Interviewer: What is the target?

Designer: An HPr family phosphocarrier protein from Eubacteriales, possibly just one domain of it.

Interviewer: Here are the sequences.

Target: MLEKRYLISASGNAQPPPISALMQAANLFGCNIYIAAGSFHFDVKNYDELQRGLQPVRRVLVLCFDGADEEAAELRFHNLFGGFLKTA

Starting 75-residue minibinder: QDELSELFSEDFNRSILEKFIERFAKKSGSGRAKEILERIIEKIEEAAKNGDFEAYFKYFNEFDRLIYEIIIKAQ

This is the structural model for those sequences.
């Protein structure tokens, strides 16, 4: 299992990548991918769960990747967040 | 540069989005909403082929906006 922290906002202006972009990226991989918020987990492959997991305003998003392709999935998300920040 | 190549080198798989909208099209009963979403998917695919990050995320945002409208109308 990989647990990674992604910077979303240093102020109130930055937003996470679009919900559908995150969901689409997550569904490319077989591993379990979820937002970890305290004792709650929100499945990134499920649009409605992902939307709820992204509702709270935060500076850092914690994602967990658990499965055989967890390293490839994390790399894809690293690049997705990096690419998105260049457009924001 | 390597980030852009890796994002697009795994091929944009539009079937994930198409399967997703099929579920919502059944809920809404709207062929027009599905048609508009399909056009947005085509624009995302084109942006991916062109390596256009700005268009890529712009059209995903438009996708999300329309999904939100469908969810509200389904209530």
């Amino acid at each position: 299992m990989l647990e990674k922290r992604y910077l979303i906002s240093a102020s109130g202006n930055a937003q996470p990548p679009p919900i559908s972009a995150l969901m689409q990226a997550a569904n490319l991989f077989g591993c379990n991918i979820y937002i970890a918020a305290g004792s709650f987990h929100f499945d990134v492959k499920n649009y409605d769960e992902l939307q709820r997991g992204l509702q709270p305003v935060r500076r850092v998003l914690v994602l967990c990747f658990d499965g055989a392709d967890e390293e490839a999935a994390e790399l894809r998300f690293h690049n997705l967040f990096g690419g998105f920040l260049k457009t924001a | 540069q390597d980030e852009l190549s890796e994002l697009f080198s795994e091929d944009f798989n539009r079937s994930i989005l198409e399967k997703f909208i099929e579920r919502f099209a059944k809920k809404s009963g709207s062929g027009r909403a599905k048609e508009i979403l399909e056009r947005i998917i085509e624009k995302i695919e084109e942006a991916a082929k062109n390596g256009d990050f700005e268009a890529y995320f712009k059209y995903f945002n438009e996708f999300d906006r329309l999904i939100y409208e469908i969810i509200i109308k389904a209530q």

Where is the site?

Designer: It centers on the target's Pro18 and the helix from Ile19 to Leu28, with Tyr47 and Asp48 on one side and Arg76 to Phe84 on the other. All structures and binding changes here are computed predictions, unconfirmed by measurement.

Interviewer: The first step changes the binder by Leu7Ile, Phe57Tyr and Ile67His. True or false: it binds about as well as the start, our incumbent?

Designer: False; predicted binding is worse. In the binder's fourth helix, Phe57 rests against the target's Pro18, Leu80, Gly83 and Phe84, while Tyr57 keeps only Phe84. A hydroxyl may suit that greasy patch poorly, though the other changes could contribute. His67 still meets the target's Tyr47, and Ile7 grazes its Arg76.

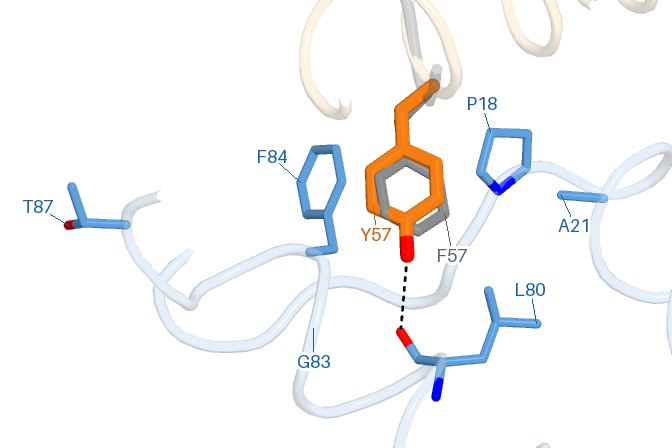
Phe57Tyr near the target's Pro18, Leu80 and Phe84, with the old side chain gray, the new one orange and target residues blue. The close-ups each come from a single predicted structure, whose polar contacts are dashed; the text counts only contacts that most of the models share.

Interviewer: Is a variant with Glu6Gln, Leu7Met and Glu54Asp better, worse or the same?

Designer: The same, by prediction, so the incumbent stays. In the first helix, Met7 reaches the target's Asn79, while position 6 makes no lasting contact either way. The shorter Asp54 nearly loses the target's Thr87.

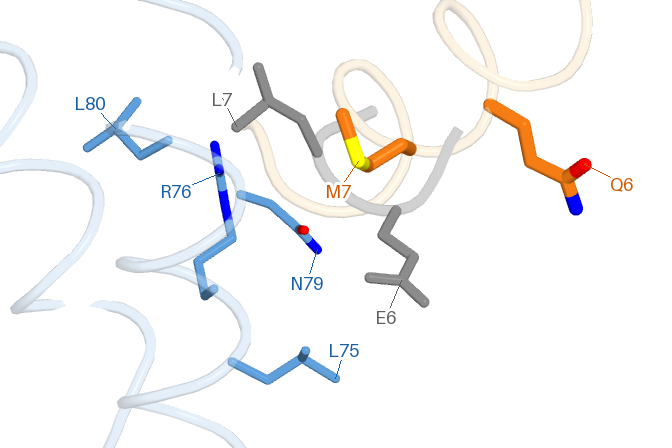
Leu7Met and Glu6Gln near the target's Arg76 and Asn79.

Interviewer: Would the binder bind better or worse after Phe60Asn?

Designer: Better, the prediction says, and this becomes the incumbent. Phe60, in the fourth helix, lies across the target's Pro18, Ser20, Ala21 and Gln24. Asn60 keeps the backbone hydrogen bond to Ser20 and adds hydrogen bonds to Ser20 and Gln24. The binder's Asn13 also gains a backbone bond with Gln24. I infer that these polar residues favor a compact amide over a ring.

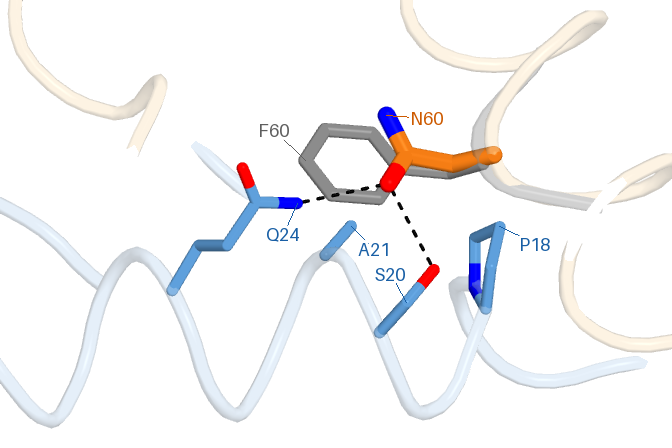
Phe60Asn beside the target's Pro18, Ser20, Ala21 and Gln24.

Interviewer: With Phe8Leu, Leu17Met and Ile71Lys, does it bind more tightly than the incumbent?

Designer: No; modelled binding is weaker. Leu8 loses the phenylalanine's contact with the target's Leu80. Met17 touches the target's Ser20 as well as Gln24, and Lys71 trades packing on its Tyr47 for a salt bridge to Asp48 and a hydrogen bond to Gln51. Perhaps those gains cannot repay the lost hydrophobic contacts.

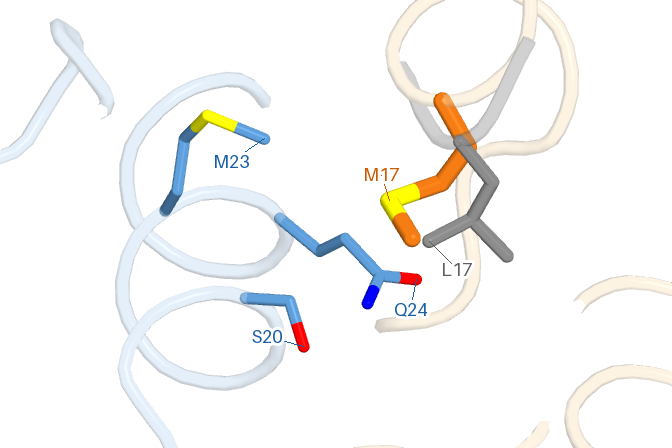
Leu17Met beside the target's Ser20, Met23 and Gln24.

Interviewer: Does Ile16Leu make a better or a worse binder?

Designer: A worse one, as predicted. This second-helix residue adds the target's Met23 to its contacts with Gln24 and Asn27, but the binder's Phe20 loses Met23 and Ser20, and its Asn13 no longer packs against Gln24. Leucine's different branching may disturb its neighbors.

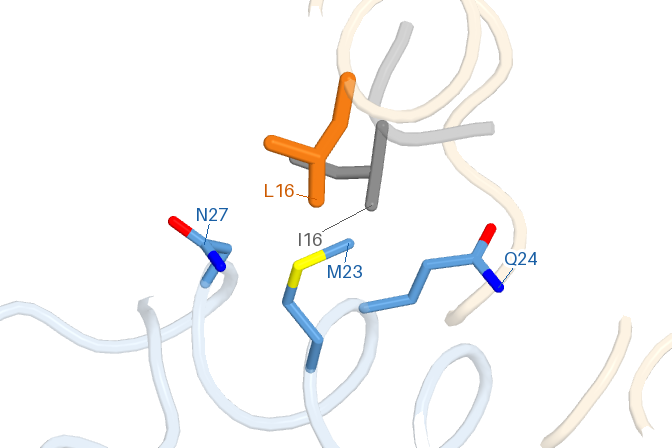
Ile16Leu beside the target's Met23, Gln24 and Asn27.

Interviewer: True or false: Glu10Val, Asp11Leu and Asn60Gln together leave binding about equal?

Designer: False; the prediction is far worse, with no reliable placement on the target. The changes remove the Asp11 side chain that pairs with the target's Arg76 and lengthen the amide that bonds to its Ser20 and Gln24. Either could matter, as could Val10.

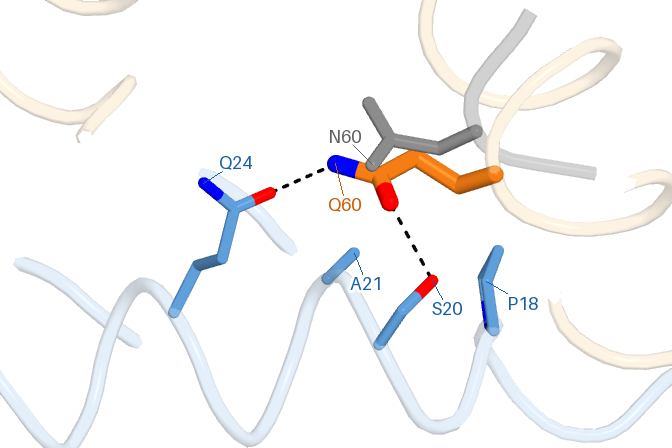
Asn60Gln with the target's Pro18, Ser20, Ala21 and Gln24.

Interviewer: How about Leu4Met, Asn13Ser and Ile16Met: better, worse or the same?

Designer: Worse, in the model, and the binder shifts. Ser13 still touches the target's Gln24 but lacks the backbone hydrogen bond. Met16 adds the target's Met23, Met4 brushes its Leu80, and the binder's Asp11 loses its salt bridge. No single change can be blamed.

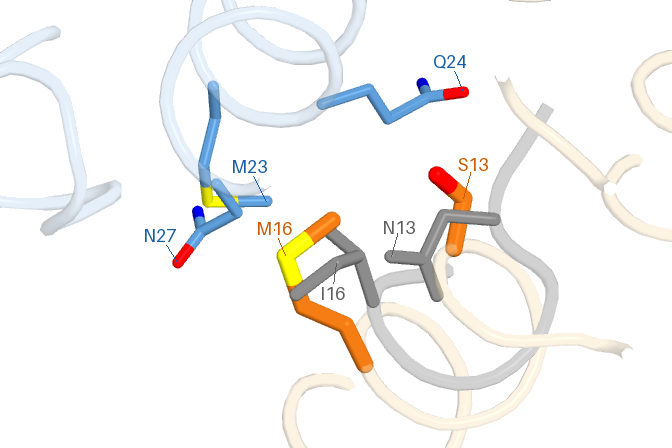
Ile16Met and Asn13Ser near the target's Met23, Gln24 and Asn27.

Interviewer: Would binding improve or suffer after Glu10Phe?

Designer: It is expected to suffer badly. Glu10, in the first helix, only skims the target's Leu28, whereas the ring lies against Leu28 and Arg76. Meanwhile the binder's Ile16 loses the target's Gln24, and its Phe57 loses Ala21. Bulk here may unsettle the central contacts, though that hardly explains so large a drop.

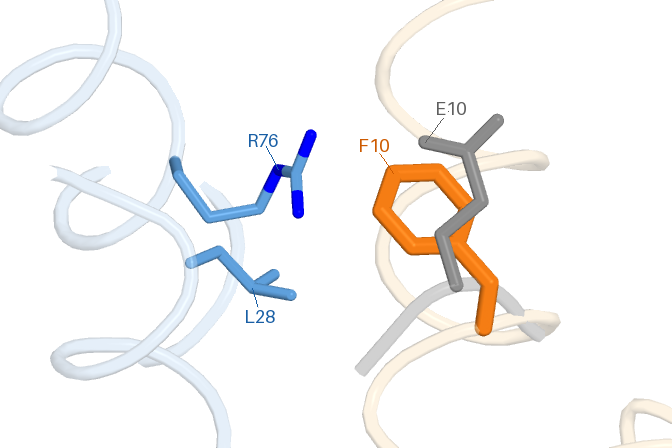
Glu10Phe beside the target's Leu28 and Arg76.

Interviewer: Do Leu17Asp, Arg23Glu and Asn61Glu give tighter binding?

Designer: No; predicted binding is much weaker, and no dependable complex emerges. In the incumbent, Leu17 meets the target's Gln24, Arg23 pairs with its Asp48, and Asn61 sits against its Pro18. All three become acidic, plausibly repelling Asp48 and putting charge where it is costly to bury.

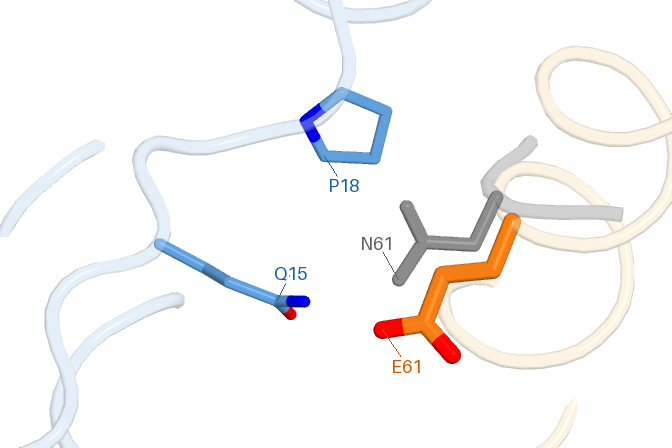
Asn61Glu near the target's Gln15 and Pro18, with the variant laid onto the earlier design's pose.

Interviewer: Do Asp11His, Phe57Met and Ile67Trp make a better or a worse binder?

Designer: A far worse one, computationally, in a shifted position. His11 gives up the target's Ala25 and Arg76. Met57 keeps the target's Pro18 and Phe84 and adds Phe81, but loses Ala21 and Leu80. Trp67 makes fuller contact with the target's Tyr47, apparently without compensating.

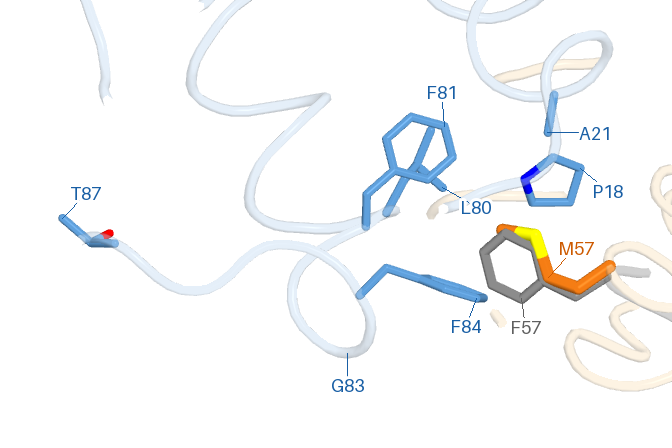
Phe57Met among the target's Pro18, Ala21, Leu80, Phe81 and Phe84.

Interviewer: True or false: a variant with Leu4Met, Glu10Gln and Leu17Gln matches the incumbent?

Designer: False; it is predicted to bind far worse, with no trustworthy pose. The binder's Leu4 and Glu10 have only glancing contacts, while Leu17 rests on the target's Gln24. Both variants with a polar residue at 17 fare badly, hinting that it should be hydrophobic, but neither isolates it.

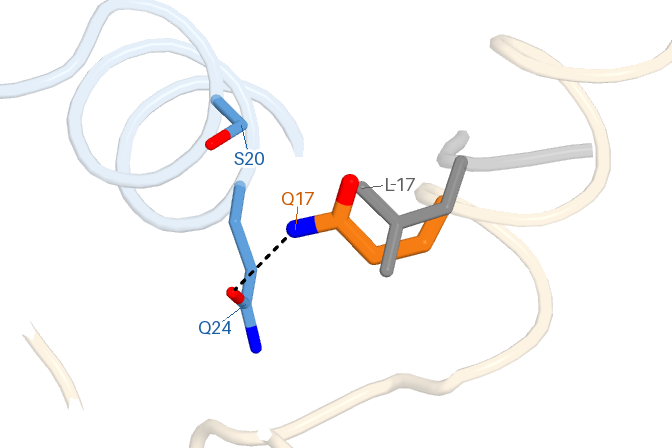
Leu17Gln with the target's Ser20 and Gln24.

Interviewer: Is Asp11Glu better, worse or the same?

Designer: Worse, by prediction. From the loop after the first helix, Asp11 touches the target's Ala25 and forms a salt bridge with Arg76. Glu11 lies against Gln24, Ala25 and Arg76 without that bridge. The charge is unchanged, but the extra carbon may leave it poorly paired.

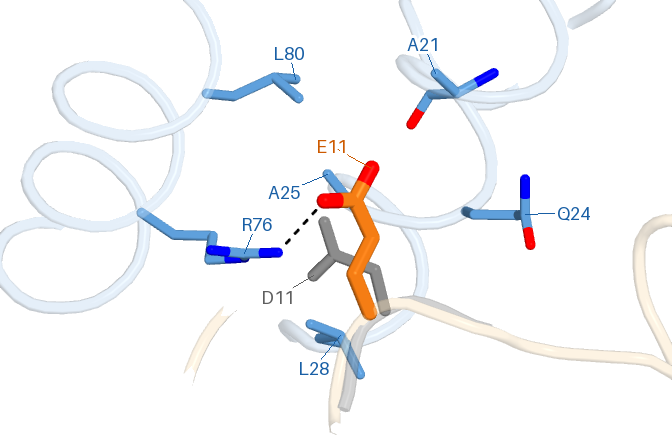
Asp11Glu near the target's Gln24, Ala25 and Arg76.

Interviewer: Would it bind better or worse after Gln1Ser, Asp11Ala and Phe12Asn?

Designer: Better, in the model, and all three carry forward. Ala11 gives up the salt bridge, Ser1 has no stable contact, and position 12 goes from brushing the target's Gln24 to brushing Asn27. The binder shifts, bringing its Glu3 against the target's Arg76 and into a hydrogen bond with Asn79. That new seating may explain the gain, and it shows that the Asp11 bridge is dispensable here.

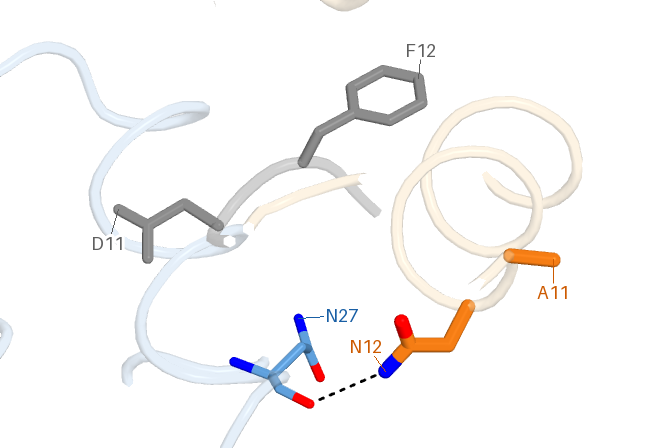
Asp11Ala and Phe12Asn near the target's Asn27, with the old binder laid onto the new pose.

Interviewer: Do Leu17Met, Asn61Ala and Ile70Val bind more tightly than that incumbent?

Designer: Yes, modelled binding is tighter, making this the incumbent. Met17 keeps the target's Gln24, Ala61 eases off its Pro18, and Val70 stays outside the interface. The binder's Leu7 and Ala11 gain the target's Ala25 and Leu28, respectively, suggesting a subtle repacking. Leu17Met also appears in an earlier, losing set, so I cannot credit it alone.

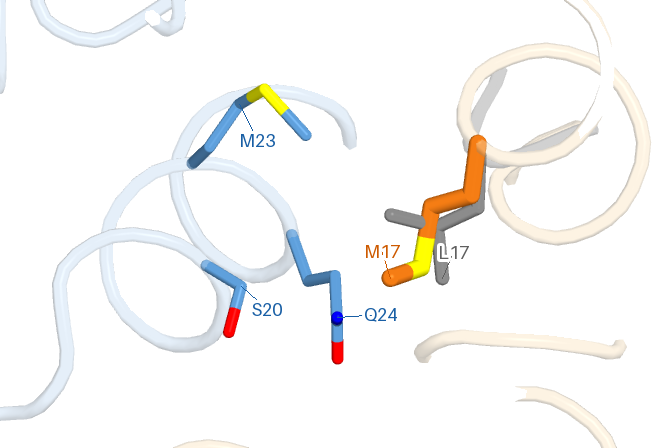
Leu17Met with the target's Ser20, Met23 and Gln24.

Interviewer: Does Asn60Asp make a better or a worse binder?

Designer: A far worse one by prediction, with no convincing pose. Asn60 hydrogen-bonds to the target's Ser20 and Gln24. Aspartate is almost the same shape, but its side chain cannot donate a hydrogen bond, and it would probably bury an unpaired charge.

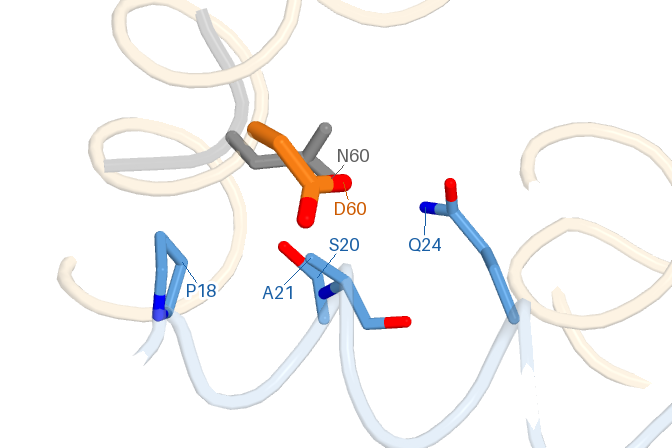
Asn60Asp near the target's Ser20 and Gln24, with the variant laid onto the earlier design's pose.

Interviewer: True or false: Glu6Lys and the incumbent bind about equally?

Designer: True, as predicted, and the incumbent stays. Glu6 now forms a salt bridge with the target's Arg76, whereas Lys6 merely grazes Leu28. Since reversing the charge makes little difference, that bridge probably contributes little.

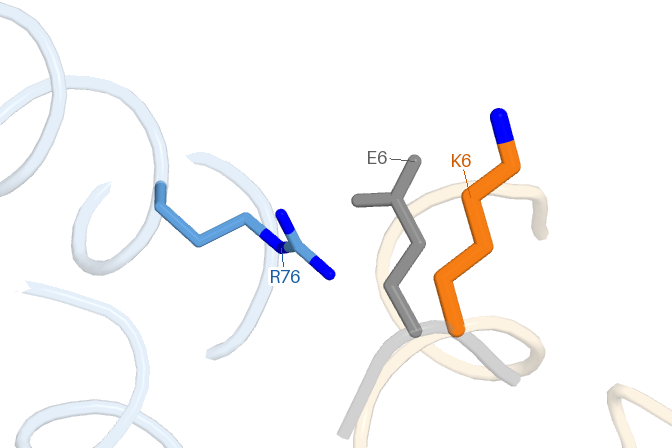
Glu6Lys with the target's Arg76.

Interviewer: Is Phe63Val better, worse or the same?

Designer: Far worse, in the model. From the fourth helix, Phe63 spans the target's Ser20 and Tyr47. Valine reaches only Ser20, and the binder shifts, with its Glu3 and Glu6 losing their hold on the target's Arg76. The large ring seems to brace the whole arrangement.

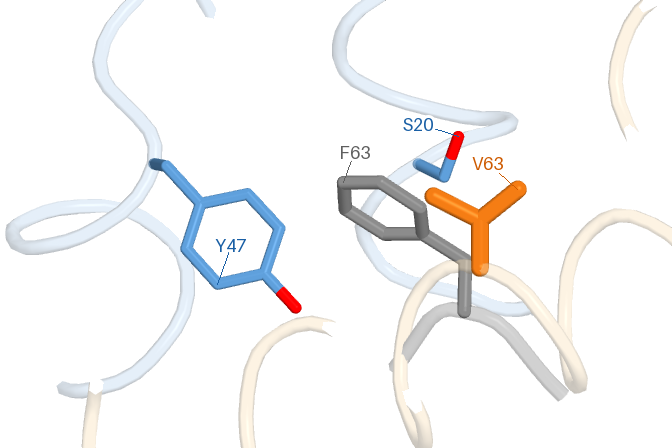
Phe63Val beside the target's Ser20 and Tyr47.

Interviewer: Would binding be better or worse after Glu3Phe, Ile16Val and Phe57His?

Designer: Much worse, the prediction says, and the pose moves. Phe3 lacks the hydrogen bond to the target's Asn79, and Val16 only skims its Met23 and Asn27. His57 keeps the target's Phe84 but loses Pro18, Ala21 and Phe81, plausibly because it is too polar for that patch. All three may contribute.

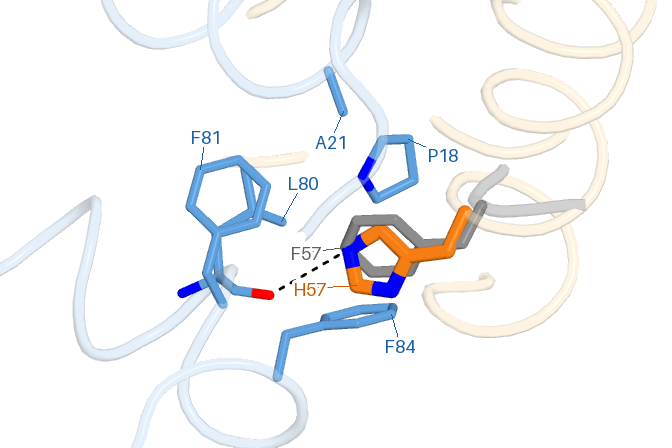
Phe57His near the target's Pro18, Ala21, Phe81 and Phe84.

Interviewer: Which design is best overall?

Designer: The one carrying Gln1Ser, Asp11Ala, Phe12Asn, Leu17Met, Phe60Asn, Asn61Ala and Ile70Val. It is predicted to bind far better than the start, with a confidently modelled interface.

Its sequence: SDELSELFSEANNRSIMEKFIERFAKKSGSGRAKEILERIIEKIEEAAKNGDFEAYFKYNAEFDRLIYEVIIKAQ

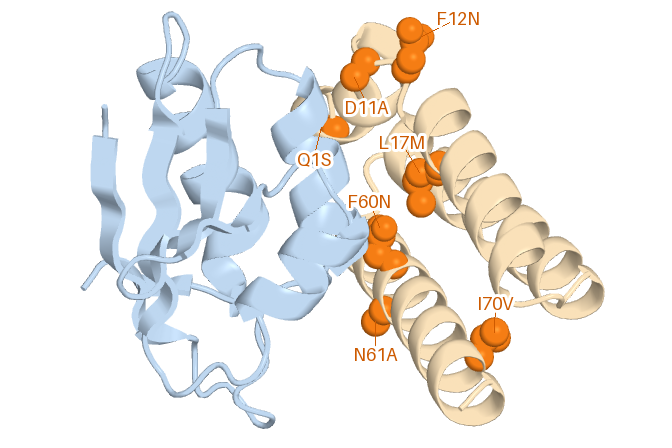
The final complex, with the target pale blue, the binder pale orange and side chains that differ from the start as orange spheres.

Interviewer: What does this target want from a binder?

Designer: The predictions favor a small, neutral amide at binder position 60, bonding to the target's Ser20 and Gln24. Beside it, the binder's Asp64 bonds to the target's Ser20, Tyr47 and Ile19 backbone, though no step varies it. They favor a large ring at 63, against the target's Tyr47, and isoleucine over leucine at 16. Less certainly, because the changes come in groups, they favor phenylalanine at 57 for the target's Pro18 and Phe84 patch, a hydrophobic residue at 17 against its Gln24, and alanine at 11.

They argue against an acid at 60, a ring at 10, glutamate at 11 and shrinking 63 to valine. Position 6 tolerates either charge, and extra contacts at the edge appear no substitute for a well-seated center.